A nanobody against a biotin/lipoyl attachment domain

The binder covered a patch of strands and adjoining loops on a biotin/lipoyl attachment domain-containing protein from Actinomycetes. This surface was rich in valine, threonine and alanine, carried a few charges, and took in both ends of the chain. All structures and outcomes here were computed, not measured.

Target sequence: MTEIDVVVPRWGLTMDDATFVGWLVQVGDTVGEGEALAEVETDKTTADLPSPAAGVVTATLVAAGDEVVPGQVVGRIAAGPAAPAT

Starting nanobody: QVQLQESGGGLVQAGGSLRLSCAASGSTSSIVNMGWYRQAPGKEREFVAGIKIGGSTRYADSVKGRFTISRDNDTVYLQMNSLKPEDTAVYYCAAFLRVPDSPDELDPYWGQGTQVTVSS

The two are predicted to dock like this:
């Protein structure tokens, strides 16, 4: 695959649904591995959503105010071209 | 949709320099970001450098200070200085285009790759 999914991680032992606060980046931005892409708010705190790879943000699939769950795909990062077909 | 034509790869001794070029043609007004990725033998693909339509640049830590990306209209360049054997890879040009009916998505386009080989 040429792209990597950005997923909501599981924060804390009892994490339920969380509220997506908003993106800190937009499609077309280049980001580093581990760079904060978005903020997510739980009942207890606000956490940064880190990029899984360095590359270009190619999708932002949720909006501010949406409820999200751990493991939900919220975006994509282009990590490089697909392997050539044989 | 766009076509990407890469050039400038080759064999160079360590410490040397190369300049890669990538010319985009087609629906180039939709491009929002262009850049370079690479894949070394036996390694995963990695981001090298990117430039946004507004001129903002980003670099991988491994090349920062040695490589410079620049853009002239629809052609992007990668100046590679102080090359190391670890820079040996196929270098791919990338362009990222707006999707008309999906404003929160981009379509990636890739070149065929150009080989850079840095000998000791």
């Amino acid at each position: 695959m040429t792209e990597i999914d950005v997923v909501v991680p599981r924060w804390g032992l009892t994490m339920d649904d969380a509220t997506f606060v908003g993106w800190l980046v937009q499609v077309g931005d280049t980001v580093g591995e581990g760079e904060a892409l978005a903020e997510v708010e739980t009942d207890k705190t606000t956490a940064d959503l880190p990029s899984p790879a360095a590359g270009v943000v190619t999708a932002t699939l949720v909006a501010a105010g949406d409820e999200v769950v751990p493991g939900q795909v919220v975006g994509r990062i282009a990590a490089g071209p697909a392997a050539p077909a044989t | 949709q766009v076509q990407l034509q890469e050039s400038g790869g080759g064999l160079v001794q360590a410490g040397g320099s190369l300049r890669l070029s990538c010319a985009a043609s087609g629906s180039t007004s939709s491009i929002v970001n262009m850049g370079w990725y690479r894949q070394a033998p036996g390694k995963e693909r990695e981001f090298v450098a990117g430039i946004k339509i507004g001129g903002s640049t980003r670099y991988a830590d491994s090349v920062k200070g040695r490589f410079t990306i620049s853009r002239d209209n629809d052609t992007v360049y990668l100046q590679m200085n102080s090359l190391k054997p670890e820079d040996t890879a196929v270098y791919y040009c990338a362009a990222f285009l707006r999707v008309p009916d999906s404003p929160d998505e981009l379509d990636p386009y890739w070149g065929q790759g150009t080989q850079v080989t840095v000998s000791s």

Numbering is sequential along each chain rather than by an antibody scheme, and residues belong to the binder unless marked as the target's. In the starting model, framework residues Y37, R45, Y92 and W110 gathered around target A78 to P81. CDR3 lay along target V56 to T60, while CDR1 and CDR2 met the region around target G28 to T30. Each variant was built on the incumbent, meaning the best design so far.

1. R58->Y/F96->L/D104->E/L106->I scored far below the starting design. In CDR2, R58 had formed a salt bridge with target E35. In CDR3, F96 had rested against target V56, T58 and A78, while D104 and L106 had made main-chain hydrogen bonds to target T60 and T58. The variant could not be placed reliably, and no single replacement could be blamed.

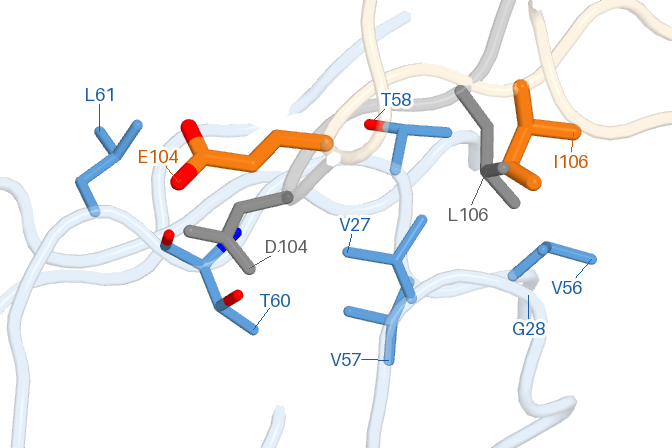
L106->I/D104->E near target V27, T58 and T60, with old side chains in gray, new ones in orange and target residues in blue. Only one of the repeated predictions is pictured each time, with dashes for its possible hydrogen bonds; the discussion ignores those that don't recur across predictions.

2. N33->S/G54->D scored above the starting design and became the incumbent. In CDR1, N33 had hydrogen-bonded to target T30 and the backbone of target G28, whereas serine only grazed target G28 and V56. Position 54 in CDR2 made no lasting contact in either form, and E105 gained packing against target L61. These contacts did not readily explain the improvement, but suggested that the asparagine's hydrogen bonds were dispensable.

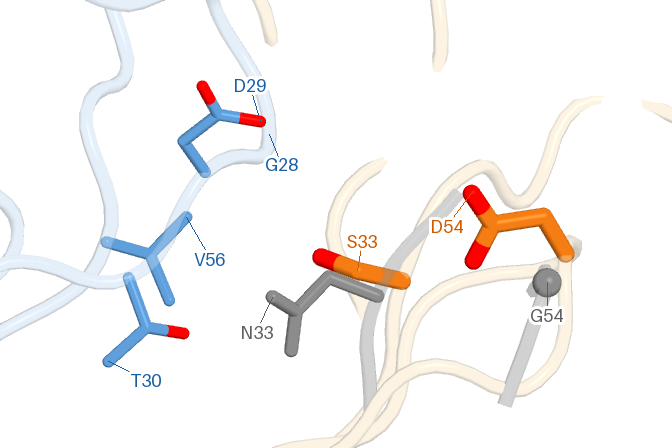
N33->S/G54->D, shown with target G28, D29, T30 and V56.

3. S33->L/I53->S/R58->T/D104->N was predicted to stabilize the complex, and all four replacements were carried forward. L33 packed against target V56, as F47 now did too, and Y37 gained contact with target P81. Threonine at 58 still touched target T30 but gave up arginine's hydrogen bond and salt bridge. N104 kept the main-chain bond to target T60, and position 53 stayed off the interface. Better burial of the target's valine was a plausible, though not isolated, cause.

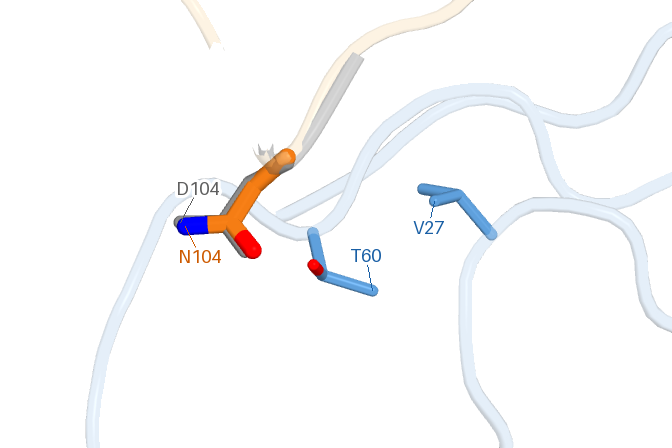
D104->N beside target V27 and T60.

4. V99->I/E105->L/L106->V/P108->I, all in CDR3, scored far below the incumbent. L105 traded a salt bridge with target R76 for packing against target A59, and I108 met target T58 where proline had met target E3. V106 kept leucine's contacts, and position 99 had no steady ones. The binder shifted, loosening the hold of Y37 on target G80 and P81. The lost charge pair and the shift may both have mattered.

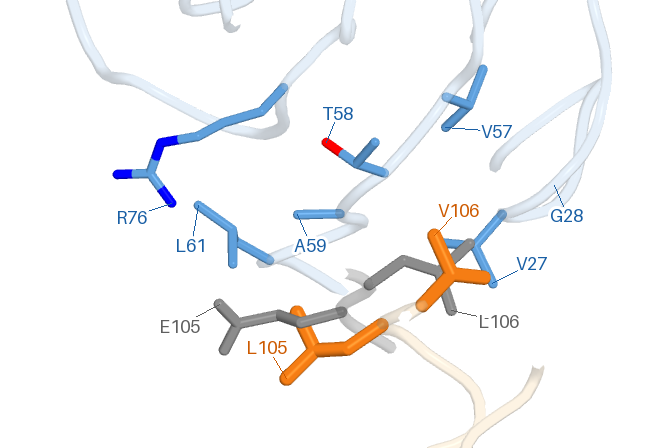
L106->V/E105->L among target V27, T58, A59 and R76.

5. F96->Q/P108->R was predicted to destabilize the complex severely, and no dependable binding mode emerged. Glutamine put a polar amide where a phenyl ring had covered target V56, T58 and A78, probably a poor exchange on such small, largely nonpolar side chains. Arginine might have paired with target E3, but the model gave no evidence of that.

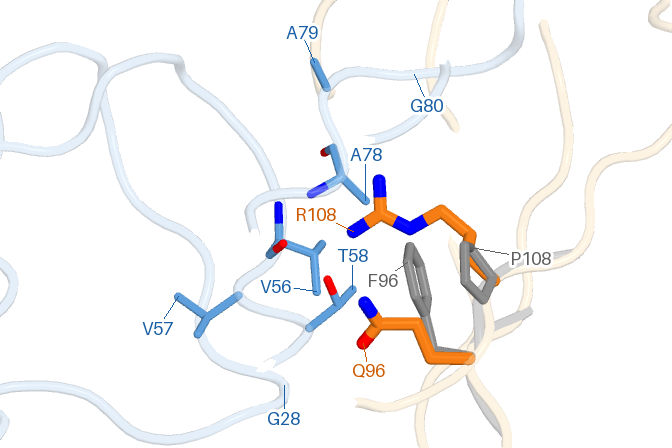
F96->Q/P108->R laid onto the earlier design's pose, near target V56, T58 and A78.

6. K52->E/F96->L/N104->I/E105->L scored far below the incumbent, with its position on the target uncertain. It removed the partners in two salt bridges, K52 of CDR2 with target D29 and E105 with target R76, along with the ring at 96. Glutamate at 52 may also have repelled the target's aspartate.

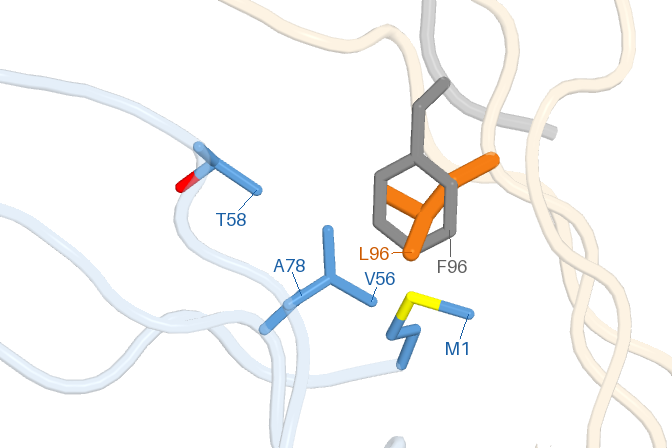
F96->L with target V56, T58 and A78.

7. With P103->M/E105->W, a large destabilization was predicted. M103 lost proline's faint touch on target V27. W105 lay against target A59 and L61 but could not replace the salt bridge to target R76. As position 103 had made so little contact, the likelier lesson was that extra nonpolar packing at 105 did not make up for the missing charge.

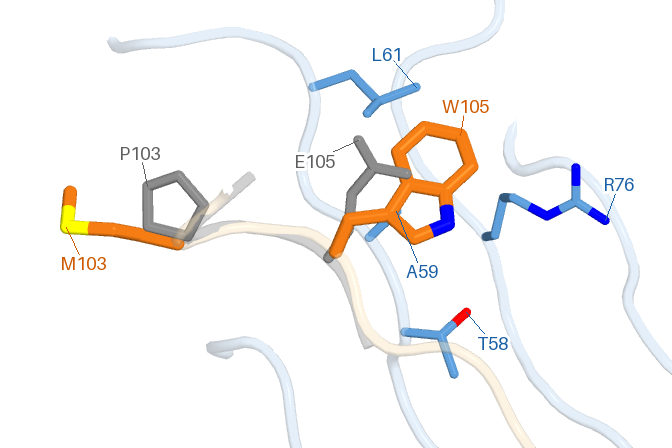
E105->W/P103->M near target A59, L61 and R76.

8. T58->N/P103->L/E105->L/L106->Q scored far below the incumbent. Contacts at 58 and 103 were unchanged, but CDR3 appeared to slip by one residue. L105 took over the old role of L106 at target V27 and T58, leaving Q106 to brush target E3. The salt bridge to target R76 disappeared, as did the main-chain bond from N104 to target T60. Moving the leucine may have drawn the loop out of register.

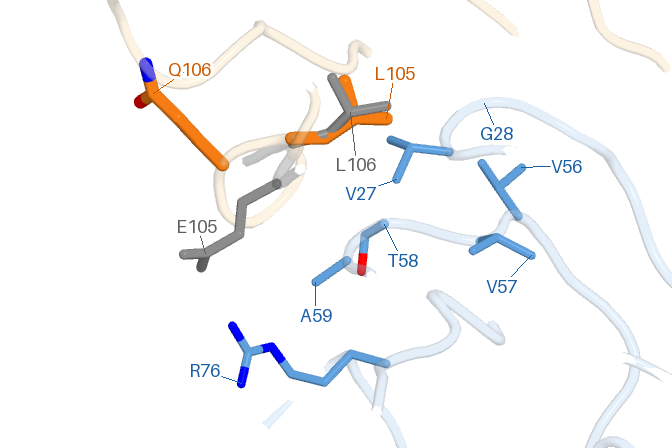
E105->L/L106->Q with target V27, T58, A59 and R76.

9. L33->Q/K52->N/F96->T/P108->R was predicted to destabilize the complex greatly and gave no trustworthy arrangement. L33 and F96, which had both covered target V56, became polar, and the charge facing target D29 was removed. Either loss could have contributed, as could the arginine at 108.

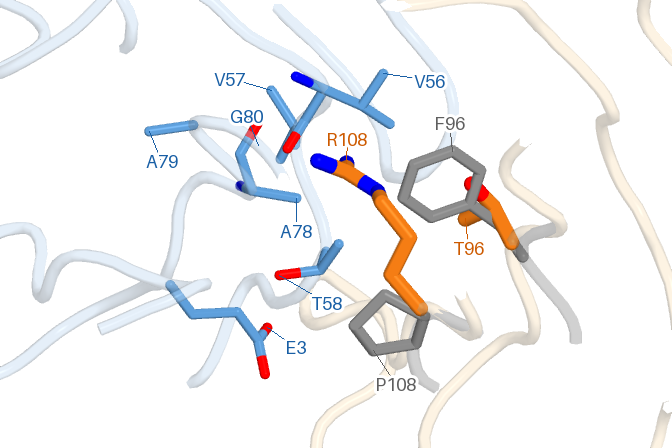
P108->R/F96->T superimposed on the earlier design's pose, with target E3, V56, T58 and A78.

10. F96->W/L106->F scored far below the incumbent, and its contacts could not be assigned. Both original residues had leaned on target T58, with L106 also reaching target V27. The replacements stayed hydrophobic but were bulkier, which suggested that fit mattered here as well as nonpolar character.

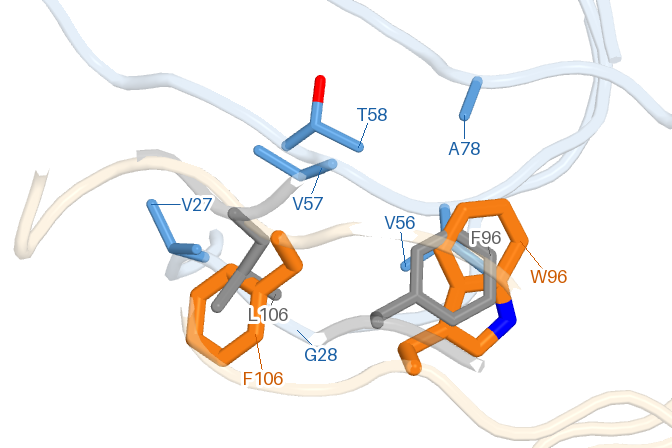
L106->F/F96->W around target V27, V56, T58 and A78.

11. For L33->A/F96->L/N104->G/L106->I, the prediction was a much less stable complex. No reliable placement was found. Smaller side chains at 33 and 96 probably left target V56 less well covered. Flexible glycine and beta-branched isoleucine may also have disturbed the stretch of CDR3 that had paired with the target's backbone.

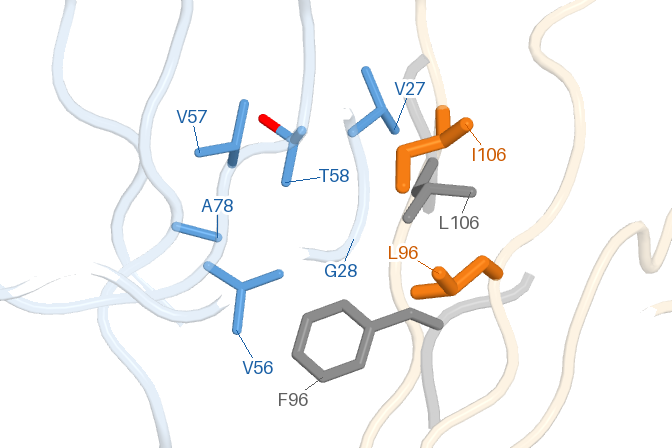
L106->I/F96->L alongside target V27, V56, T58 and A78.

12. L33->Q/T58->L scored far below the incumbent. Q33 exchanged packing against target V56 for a hydrogen bond to the backbone of target G28, and L58 lost touch with target T30. Although CDR3 gained some packing, Y37 lost its contacts with target A78 and P81. As in variant 2, a hydrogen bond from position 33 seemed to be worth little, though the change at 58 could also have been responsible.

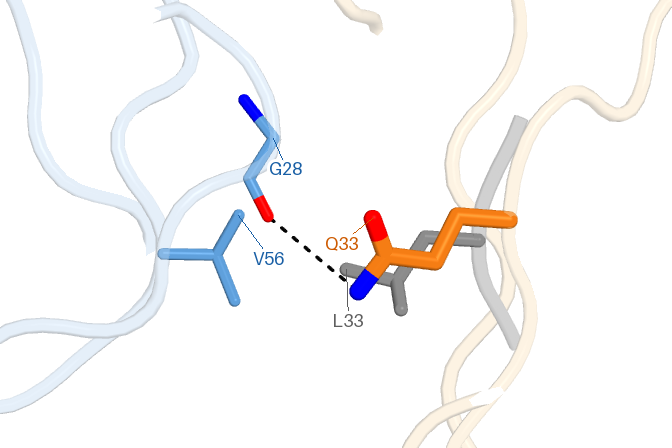
L33->Q next to target G28 and V56.

13. K52->L/F96->W/E105->P/P108->N was predicted to destabilize the complex heavily, leaving the binding geometry unresolved. The charges that had paired with target D29 and R76 were both gone, and the ring at 96 was enlarged. Proline may also have constrained the backbone between N104 and L106, both of which had bonded to the target's strand.

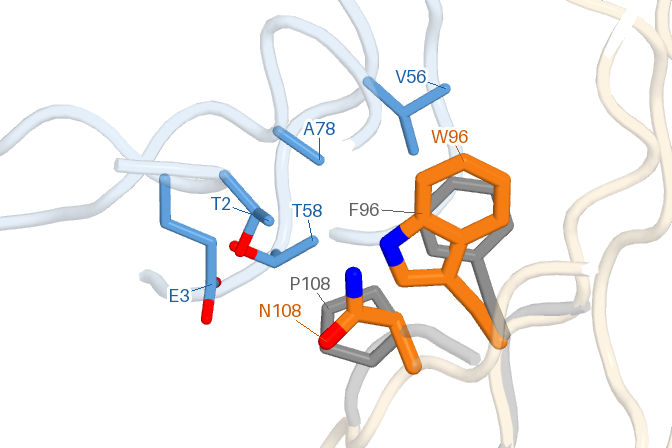
F96->W/P108->N placed on the earlier design's pose, with target E3, V56, T58 and A78.

14. T58->R/F96->E/P103->V/N104->R scored far below the incumbent and could not be positioned with confidence. Arginine at 58 had been accommodated in the starting design, so it was an unlikely sole cause. A stronger suspect was glutamate at 96, since burying a charge against target V56 and A78 would be costly.

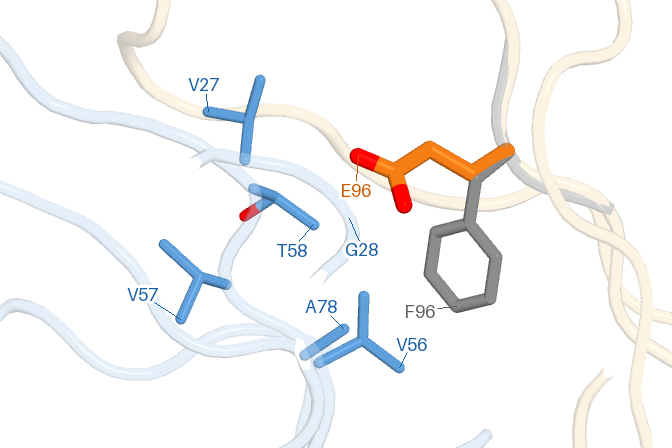
F96->E overlaid on the earlier design's pose, near target V56, T58 and A78.

15. K52->T/N104->I brought a large predicted destabilization and no credible binding mode, even with F96 intact. Threonine could not reproduce lysine's salt bridge to target D29. N104 had bonded to target T60 through its main chain, which isoleucine could do in principle. That pointed toward the lost lysine, without excluding a change in loop shape.

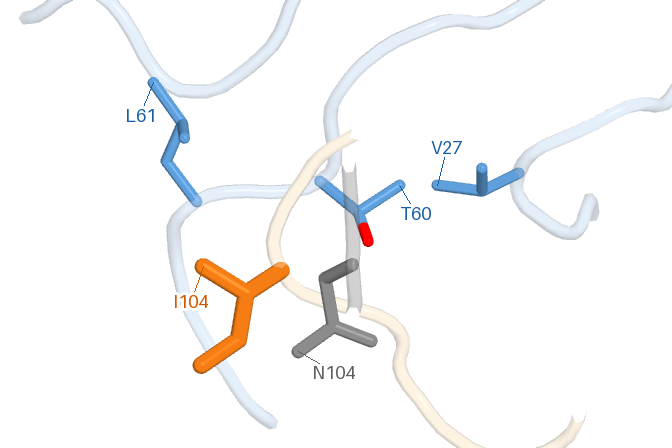
N104->I beside target V27, T60 and L61.

16. F96->Y/E105->Y scored far below the incumbent. Y96 still met target T58 and A78 but no longer target V56, while Y105 rested on target A59 with no bridge to target R76. The binder shifted, bringing F47 onto target G80 and P81 and taking Y37 off target A78 and A79. Even an added hydroxyl at 96 may have been unwelcome, but its effect could not be separated from the lost charge.

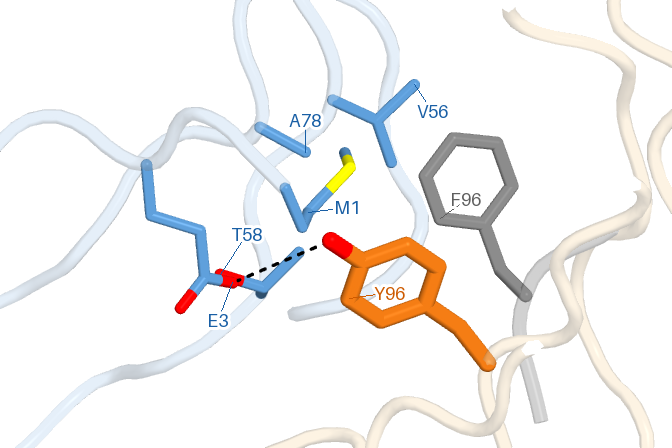
F96->Y with target E3, V56, T58 and A78.

17. P103->L/P108->E was predicted to destabilize the complex sharply. Leucine at 103 skimmed target V27 much as proline had, but E108 brought a negative charge close to target E3. Framework contacts also fell away, including Y37 with target P81 and R45 with target M1. Charge repulsion was a reasonable explanation, perhaps compounded by the loss of two loop-stiffening prolines.

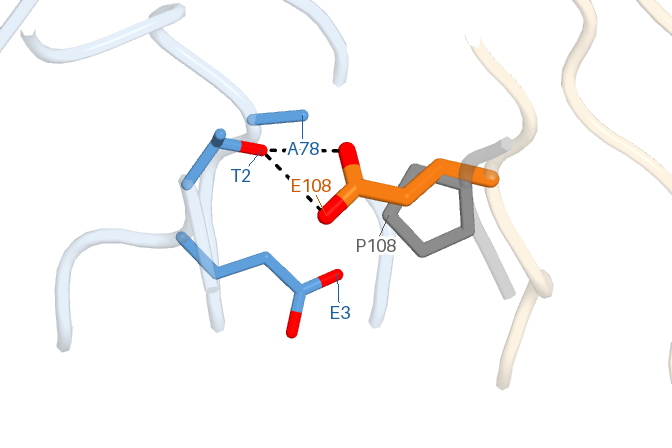
P108->E near target T2, E3 and A78.

18. F96->Y/L106->D scored far below the incumbent, and the model settled on no clear placement. Aspartate put a charge where leucine had nestled against target V27 and T58, while tyrosine added polarity nearby. Both changes probably made this patch harder to bury.

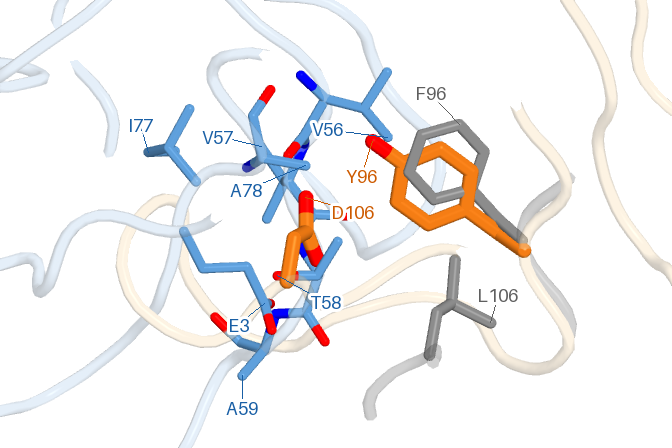
L106->D/F96->Y laid onto the earlier design's pose, with target V56, T58, A59 and A78.

The best design overall was variant 3, which scored far above the start and had a confidently predicted interface. Relative to the starting nanobody it carried N33->L/I53->S/G54->D/R58->T/D104->N.

Final sequence: QVQLQESGGGLVQAGGSLRLSCAASGSTSSIVLMGWYRQAPGKEREFVAGIKSDGSTTYADSVKGRFTISRDNDTVYLQMNSLKPEDTAVYYCAAFLRVPDSPNELDPYWGQGTQVTVSS

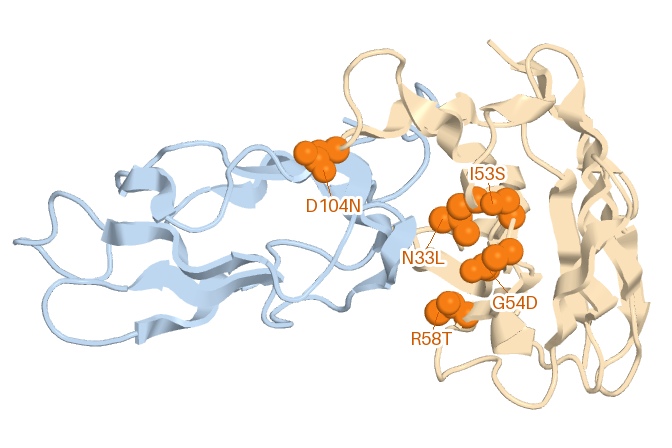
The whole final complex, with the target in pale blue, the binder in pale orange and side chains that differ from the start as orange spheres.

For this target, the predictions favored a closely fitted nonpolar center: leucine at 33 against target V56, phenylalanine at 96 over target V56, T58 and A78, and leucine at 106 against target V27 and T58. Around it they favored a positive charge at 52 for target D29, a negative charge at 105 for target R76, and a CDR3 backbone paired with the target's strand through 104 and 106. Threonine at 58 sufficed beside target T30. Framework residues Y37, R45, F47, Y92 and W110 supplied much of the remaining interface and were never replaced.

The predictions disfavored variants that resized the side chains at 96 and 106 or made them polar, removed either charge pair, or replaced P108, including with an acid beside target E3. Because every variant combined replacements, these preferences were inferred from recurring patterns rather than established one position at a time.